The target is methylated-DNA--protein-cysteine methyltransferase from the Terrabacteria group, possibly just one domain of it: MDGAGFQGRVAAAVAAIPPGTVSTYGEVAVEAGFTTGASRAVGNVLQRVEGLPWWRVVTASGRLVPGLEERHAQLLRAEGVALSAGRVGLPGARRPASSARPPAGEHR

The starting binder is an antibody Fv: VH: EVQLQQSGPELVKPGASVKISCKASGYDFTLSFMHWVKQSHGKSLEWVGYTNSFYGNIGYNQKFKSKATLTLDNSSRTAYMELRSLTSEDSAVYYCVRGNLDTTSSGLDYWGQGTTLTVSS VL: DIKMTQSPSSMYASLGERVTITCKASQGIYKFLSWFQQKPGKSPKTLIYRASTLADGVPSRFSGSGSGQDYSLTISSLEYEDMGIYYCLQRIIEPYTFGAGTKLELK

Modelled complex:
Amino acid sequence: MDGAGFQGRVAAAVAAIPPGTVSTYGEVAVEAGFTTGASRAVGNVLQRVEGLPWWRVVTASGRLVPGLEERHAQLLRAEGVALSAGRVGLPGARRPASSARPPAGEHR
Amino acid sequence: EVQLQQSGPELVKPGASVKISCKASGYDFTLSFMHWVKQSHGKSLEWVGYTNSFYGNIGYNQKFKSKATLTLDNSSRTAYMELRSLTSEDSAVYYCVRGNLDTTSSGLDYWGQGTTLTVSS
Amino acid sequence: DIKMTQSPSSMYASLGERVTITCKASQGIYKFLSWFQQKPGKSPKTLIYRASTLADGVPSRFSGSGSGQDYSLTISSLEYEDMGIYYCLQRIIEPYTFGAGTKLELK
């Protein structure tokens, strides 16, 4: 593995999420070539690597980033993503099927 | 509209410390990174580290970890870099550079005017 | 640390020429590469981010390309105001690292 292993692959996977769609942390981990067990580590990458569309990543239940819910919602609404009771309604906002293997399970 | 105003030039003696400030305006400081970059005579650019305003985390280039301390004050929208135990090798222009978390723009997207530090022997 | 090798270190070019500057990373950087221009006495200015996206206000004669380890900046038709030093930066693996720069001078 080159030196840009986990962080680079996760960053690339997040950068590929189209506007107006979302992915879960577990889906990003799988798209990057890991397991849903890497969901927390995906969050760590989003805190370190700037310039990623971090607002397109939510929990399996559609929860927004704790402490930033209002800003997160603003960014999603600007892309046409619907929110109900402060959550993203899954699955209608998921990434296109061509980049997704079915999510293995719920994370966070 | 984005502005990064750095503190003025410093002329100091070896062994001293300095604290360089970078005051931001025209954007939401709390949703940003602030990076620091050293430019040595002869055009060399080196990344010193960053502060992340909304998570509060700080990252350092290991080369500078014993030399620099990065801090921020969200209420005044100001980032700081303190350089300690100064030697002539620390003489350089230091830039603060904004990274923005609200767009897909990559980091280092807006540069301050620079602060010239001269450490006289 | 990822080494960023810029080529050439300096060059002369005539007005209207197509100019290409390259930057090679010592390992893959997933297109997390930026290009900056610095004129004498001024702060650097971001030209390109994420390898190929033009920053706001940058003339369309500038373009970037590349993937993996190999990246380039192209000026399609050189203008007088394009003289200066050009730097690349990888911004995915800490410590973030700059190339040594390419000085572009009028022939």

The antibody sits over target residues Gln47 to Trp55, a stretch centered on a loop bearing Glu50. Its light chain also covers the target helix around Gly8, while its heavy chain reaches target Leu68 and Arg71. Numbering is sequential along each chain.

All structures and outcomes here come from computer predictions of the interface, not from measurements. Each candidate is compared with the template, the best design so far.

What do heavy-chain Y50E and light-chain F32L do together? Predicted binding is reduced. Light-chain Leu32 still touches target Ala11 but, unlike phenylalanine, misses Leu52. Heavy-chain Glu50 finds no steady partner where tyrosine grazes target Arg48. Losing either ring could be responsible.

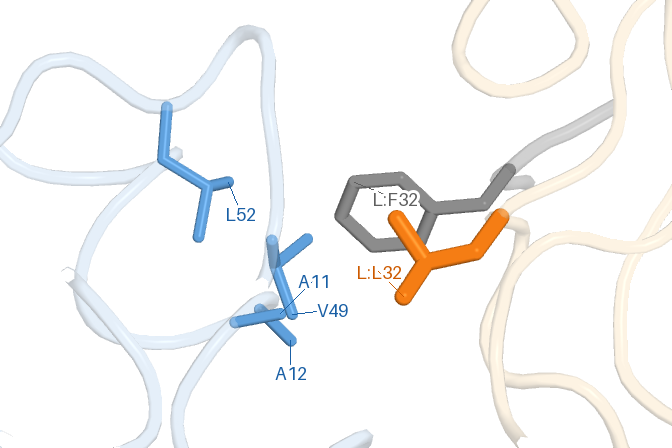
Light-chain F32L near target Ala11 and Leu52, with the old side chain gray, the new one orange and target residues blue. Each close-up shows one of several predicted models, with close polar atoms joined by dashes; the text counts only contacts that most of the models share.

How about heavy-chain Y55N with light-chain R50A? The pair is computed to be unfavorable. Heavy-chain position 55 stops resting on target Gln47, and heavy-chain Asn52 loses its hydrogen bond to that residue's backbone. Light-chain Arg50 only brushes target Ala15 to begin with, so the tyrosine seems the costlier loss.

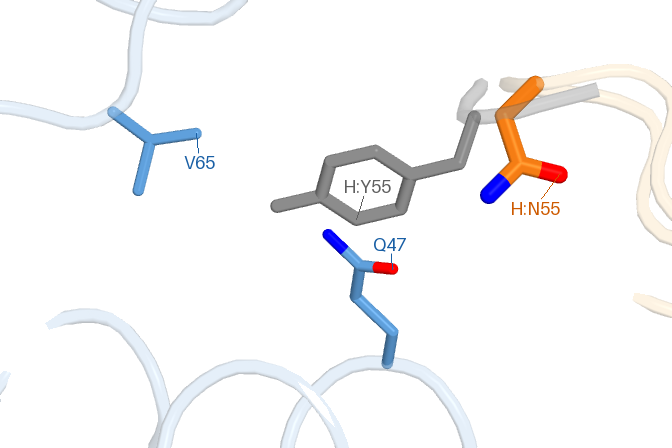
Heavy-chain Y55N beside target Gln47 and Val65.

What happens with heavy-chain Y55F alone? Predicted binding is essentially unchanged, and the starting design remains the template. Phenylalanine lies against target Gln47 just as tyrosine does, suggesting that the hydroxyl adds little.

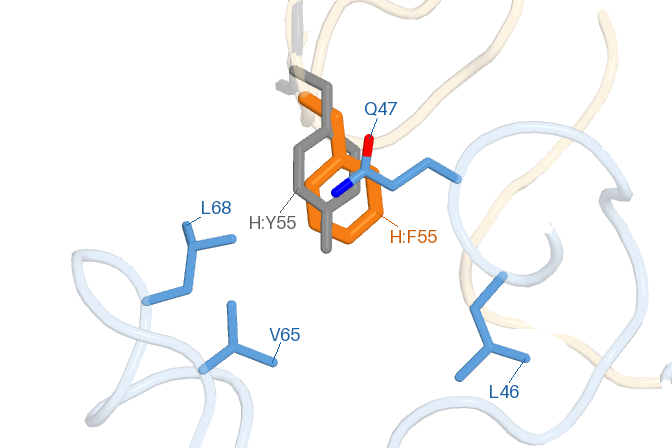
Heavy-chain Y55F near target Gln47, Val65 and Leu68.

How does heavy-chain L101Y fare alongside light-chain I92V? Predicted binding is improved, and this candidate becomes the template. Heavy-chain Tyr101 keeps leucine's backbone hydrogen bond to target Trp54, adds packing against target Glu50 and Trp54, and hydrogen-bonds to the target's Leu46 backbone. Light-chain Val92 retains its backbone bond to target Gln7 but gives up packing on Gly8 and Val49. The broad aromatic ring plausibly supplies the gain, though the two edits are not tested separately.

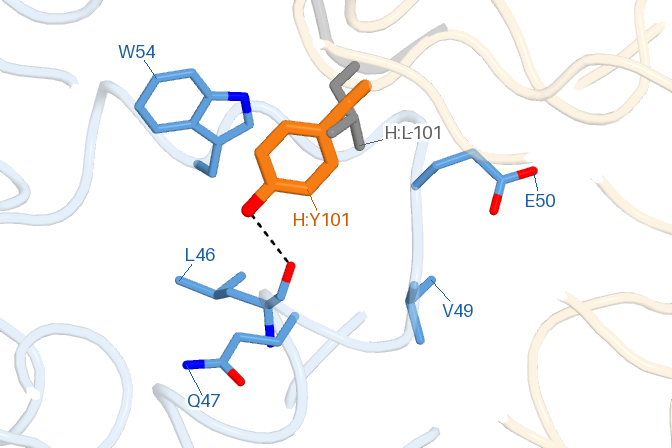
Heavy-chain L101Y among target Leu46, Glu50 and Trp54.

What does light-chain Y96R do? It is computed to be favorable and is carried forward. The tyrosine only skims target Gln7, Arg48 and Val49. Arginine forms a salt bridge with target Glu50 and a hydrogen bond to the target's Arg48 backbone. Its long, positive side chain suits both an acid and a backbone carbonyl. That apparently outweighs two losses: the salt bridge from light-chain Glu94 to target Arg48, and heavy-chain Tyr101's packing on target Glu50.

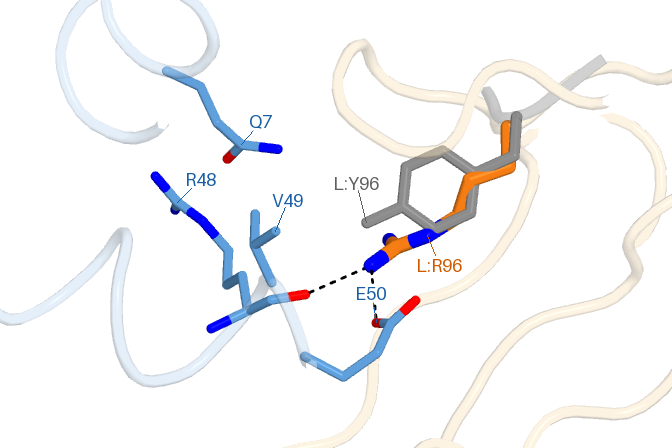
Light-chain Y96R with target Gln7, Arg48, Val49 and Glu50.

What comes of pairing heavy-chain Y55D and T104P? Predicted binding is reduced. Heavy-chain Asp55 stays against target Gln47 and adds a hydrogen bond, while heavy-chain Pro104 preserves threonine's packing on target Pro53 and Trp55. Heavy-chain Ser105 even gains a backbone bond to target Gly51, so the contacts do not explain the decline.

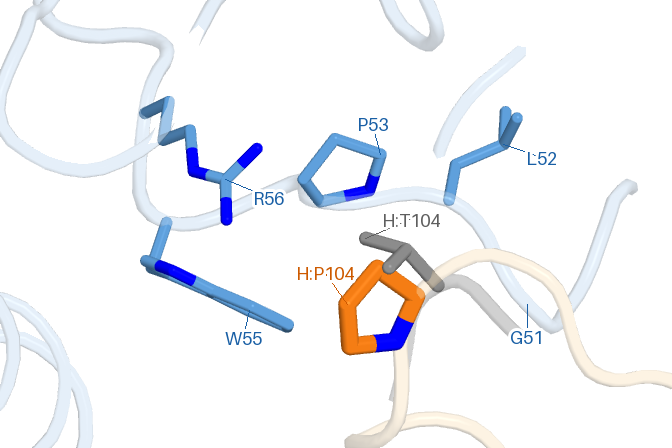
Heavy-chain T104P next to target Pro53 and Trp55.

And heavy-chain F33W with heavy-chain N57D? Predicted binding is sharply reduced. Heavy-chain Phe33 lies along target Gln47 through Glu50, whereas tryptophan misses Arg48 and Val49. Heavy-chain Asp57 lacks asparagine's donor group and loses the hydrogen bond to the target's Gln47 backbone. Heavy-chain Asn100 and light-chain Arg91 and Arg96 also lose bonds to the target backbone, and heavy-chain Asp109 ends up near the like-charged target Glu50. One or both edits seem to disturb the fit of the whole loop.

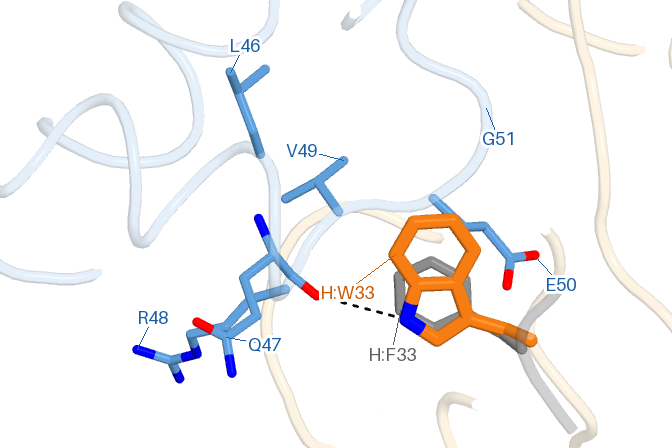
Heavy-chain F33W along target Leu46 through Gly51.

Where do heavy-chain T104A and S105D lead? Predicted binding is improved, and both edits join the template. Heavy-chain Ala104 contacts target Pro53 and Trp55 as threonine does. Heavy-chain Asp105 makes a backbone-to-backbone hydrogen bond with target Gly51, where serine has no steady contact, and heavy-chain Leu31 now reaches target Trp54. Since the new bond does not use aspartate's side chain, the benefit may lie in how the antibody loop settles.

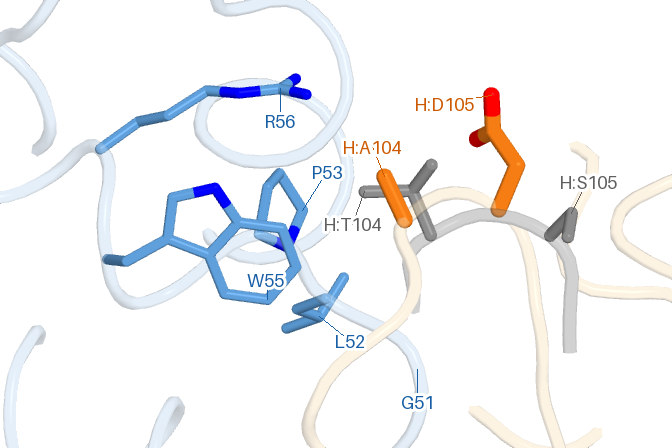
Heavy-chain T104A and S105D beside target Gly51, Pro53 and Trp55.

What is the effect of light-chain Q27Y? Predicted binding stays about the same, so the template stands. Neither glutamine nor tyrosine holds a steady contact with the target here.

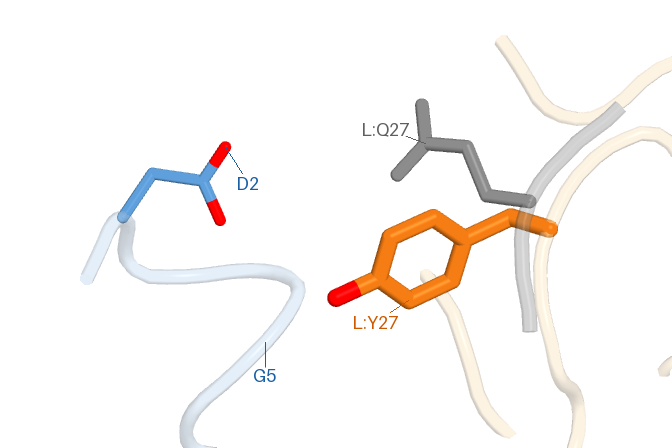
Light-chain Q27Y shown with target Asp2 and Gly5.

What about heavy-chain Y101F? It is computed to be roughly neutral and is not kept. Phenylalanine preserves the packing and backbone hydrogen bond with target Trp54 and also touches target Leu68, while heavy-chain Leu31 slips off Trp54. The hydroxyl looks dispensable, and tyrosine's earlier bond to target Leu46 is already absent from this template.

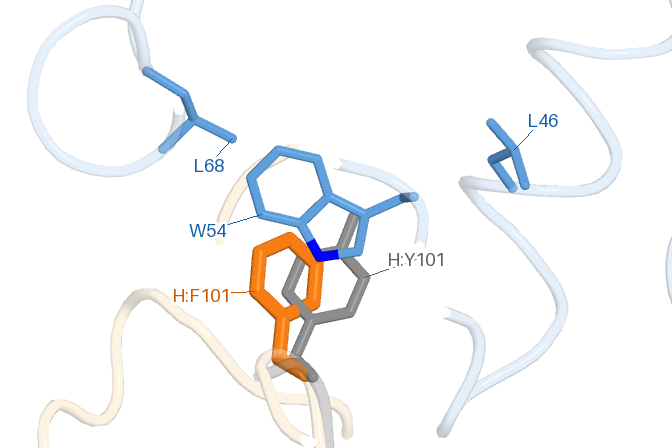
Heavy-chain Y101F among target Leu46, Trp54 and Leu68.

How does a candidate with heavy-chain Y50L and light-chain Y30R compare? Predicted binding is about level, leaving the template in place. Heavy-chain Leu50 has less contact with target Arg48 than tyrosine does, but light-chain Glu94 regains its salt bridge there. Light-chain Arg30 covers target Gly8, Arg9 and Ala12 like the ring it replaces, while bringing positive charge near Arg9. Gains and losses may cancel.

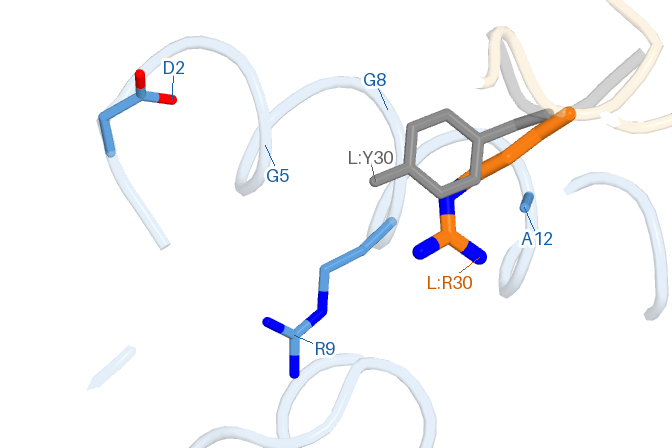
Light-chain Y30R near target Gly8, Arg9 and Ala12.

What follows from heavy-chain F33L plus A104G? The combination is computed to be unfavorable. Of phenylalanine's partners from target Gln47 to Glu50, heavy-chain Leu33 keeps only Arg48. Without alanine's methyl, heavy-chain Gly104 merely grazes target Pro53 and Trp55, and heavy-chain Asp105 loses its bond to target Gly51. Both smaller residues probably leave the interface underfilled.

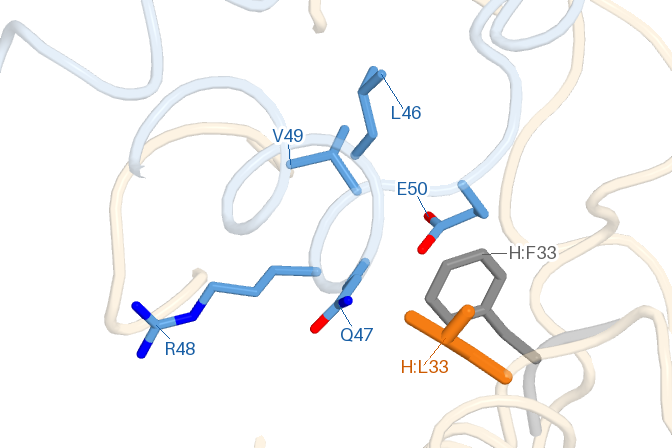
Heavy-chain F33L along target Leu46 through Glu50.

What if light-chain Y30R comes with heavy-chain Y50K? Predicted binding is reduced. Heavy-chain Lys50 trades packing on target Arg48 for a hydrogen bond to its backbone. Light-chain Arg30 gives up tyrosine's packing along the helix and forms a salt bridge with target Asp2, still close to target Arg9. Hydrogen bonds appear elsewhere too, but lost packing and extra positive charge near target arginines may cost more.

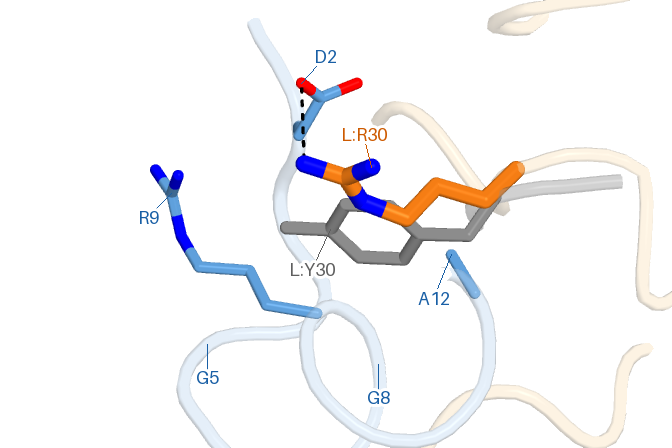
Light-chain Y30R with target Asp2, Gly8 and Arg9.

How do heavy-chain D102L and light-chain F32Y play out? Predicted binding is largely unchanged, and neither edit is adopted. Heavy-chain Leu102 replaces a salt bridge to target Arg71 with packing. Light-chain Tyr32 stays on target Ala11 and Leu52, leaves Ala12 and hydrogen-bonds to the Ala11 backbone. Either the salt bridge is replaceable or the new bond may offset its loss.

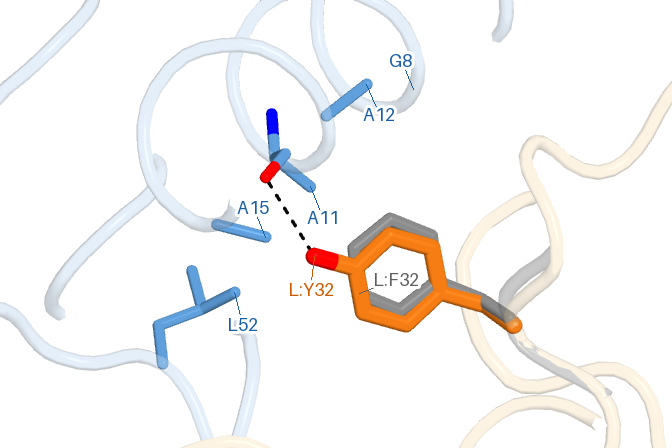
Light-chain F32Y beside target Ala11, Ala12 and Leu52.

What do heavy-chain F33Y and D105Q bring? This candidate is computed to be unfavorable. Heavy-chain Tyr33 gains hydrogen bonds to the backbone of target Leu46 and Gln47 but loses packing on Arg48 and Val49, and heavy-chain Asn57 lets go of target Gln47. Heavy-chain Gln105 lacks aspartate's backbone bond to target Gly51. The new bonds apparently fail to repay these losses.

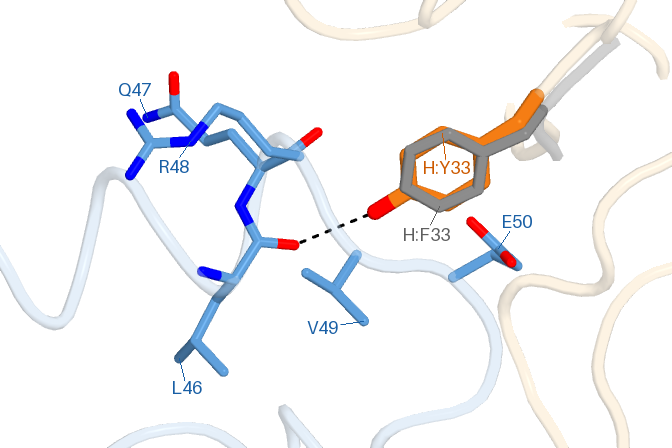
Heavy-chain F33Y near target Leu46, Gln47 and Glu50.

The best design overall carries heavy-chain L101Y, T104A and S105D with light-chain I92V and Y96R. Its predicted binding is greatly improved over the start, and its interface is modelled with confidence.

Its sequence is: VH: EVQLQQSGPELVKPGASVKISCKASGYDFTLSFMHWVKQSHGKSLEWVGYTNSFYGNIGYNQKFKSKATLTLDNSSRTAYMELRSLTSEDSAVYYCVRGNYDTADSGLDYWGQGTTLTVSS VL: DIKMTQSPSSMYASLGERVTITCKASQGIYKFLSWFQQKPGKSPKTLIYRASTLADGVPSRFSGSGSGQDYSLTISSLEYEDMGIYYCLQRVIEPRTFGAGTKLELK

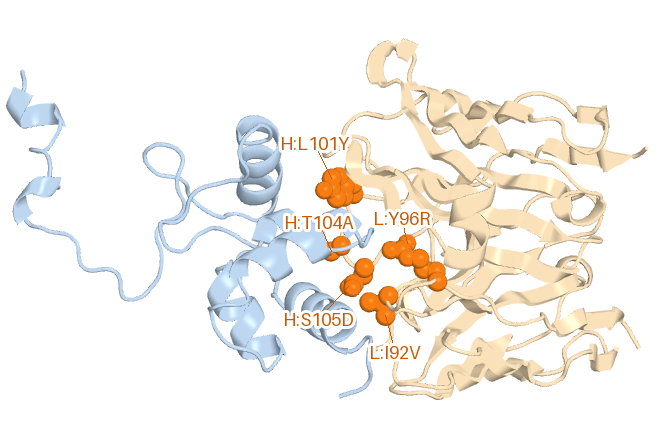
The whole final complex, with the target pale blue, the binder pale orange and side chains that differ from the start as orange spheres.

The predictions favor a binder that surrounds target Glu50 and hydrogen-bonds to the nearby backbone. Light-chain Arg91 and Arg96 supply positive charge, with Arg96 the only gain traced to a single edit. Heavy-chain His35 also bonds to target Glu50, while heavy-chain Asn52 and Asn57 hold the target's Gln47 backbone.

Around that center, they favor aromatic rings: phenylalanine at heavy-chain 33, and either phenylalanine or tyrosine at heavy-chain 55 and 101 and probably light-chain 32. Heavy-chain Ala104 with Asp105 is the preferred pairing beside target Gly51, Pro53 and Trp55. Light-chain 27, and perhaps heavy-chain 102, allow more freedom.

The warnings come from paired edits, so they are less certain. The predictions disfavor resizing heavy-chain Phe33, putting small polar residues at heavy-chain 55, charging heavy-chain 50 or 57, and using glycine or proline at heavy-chain 104. On this surface, an extra hydrogen bond is not by itself enough to improve predicted binding, especially when existing packing is lost.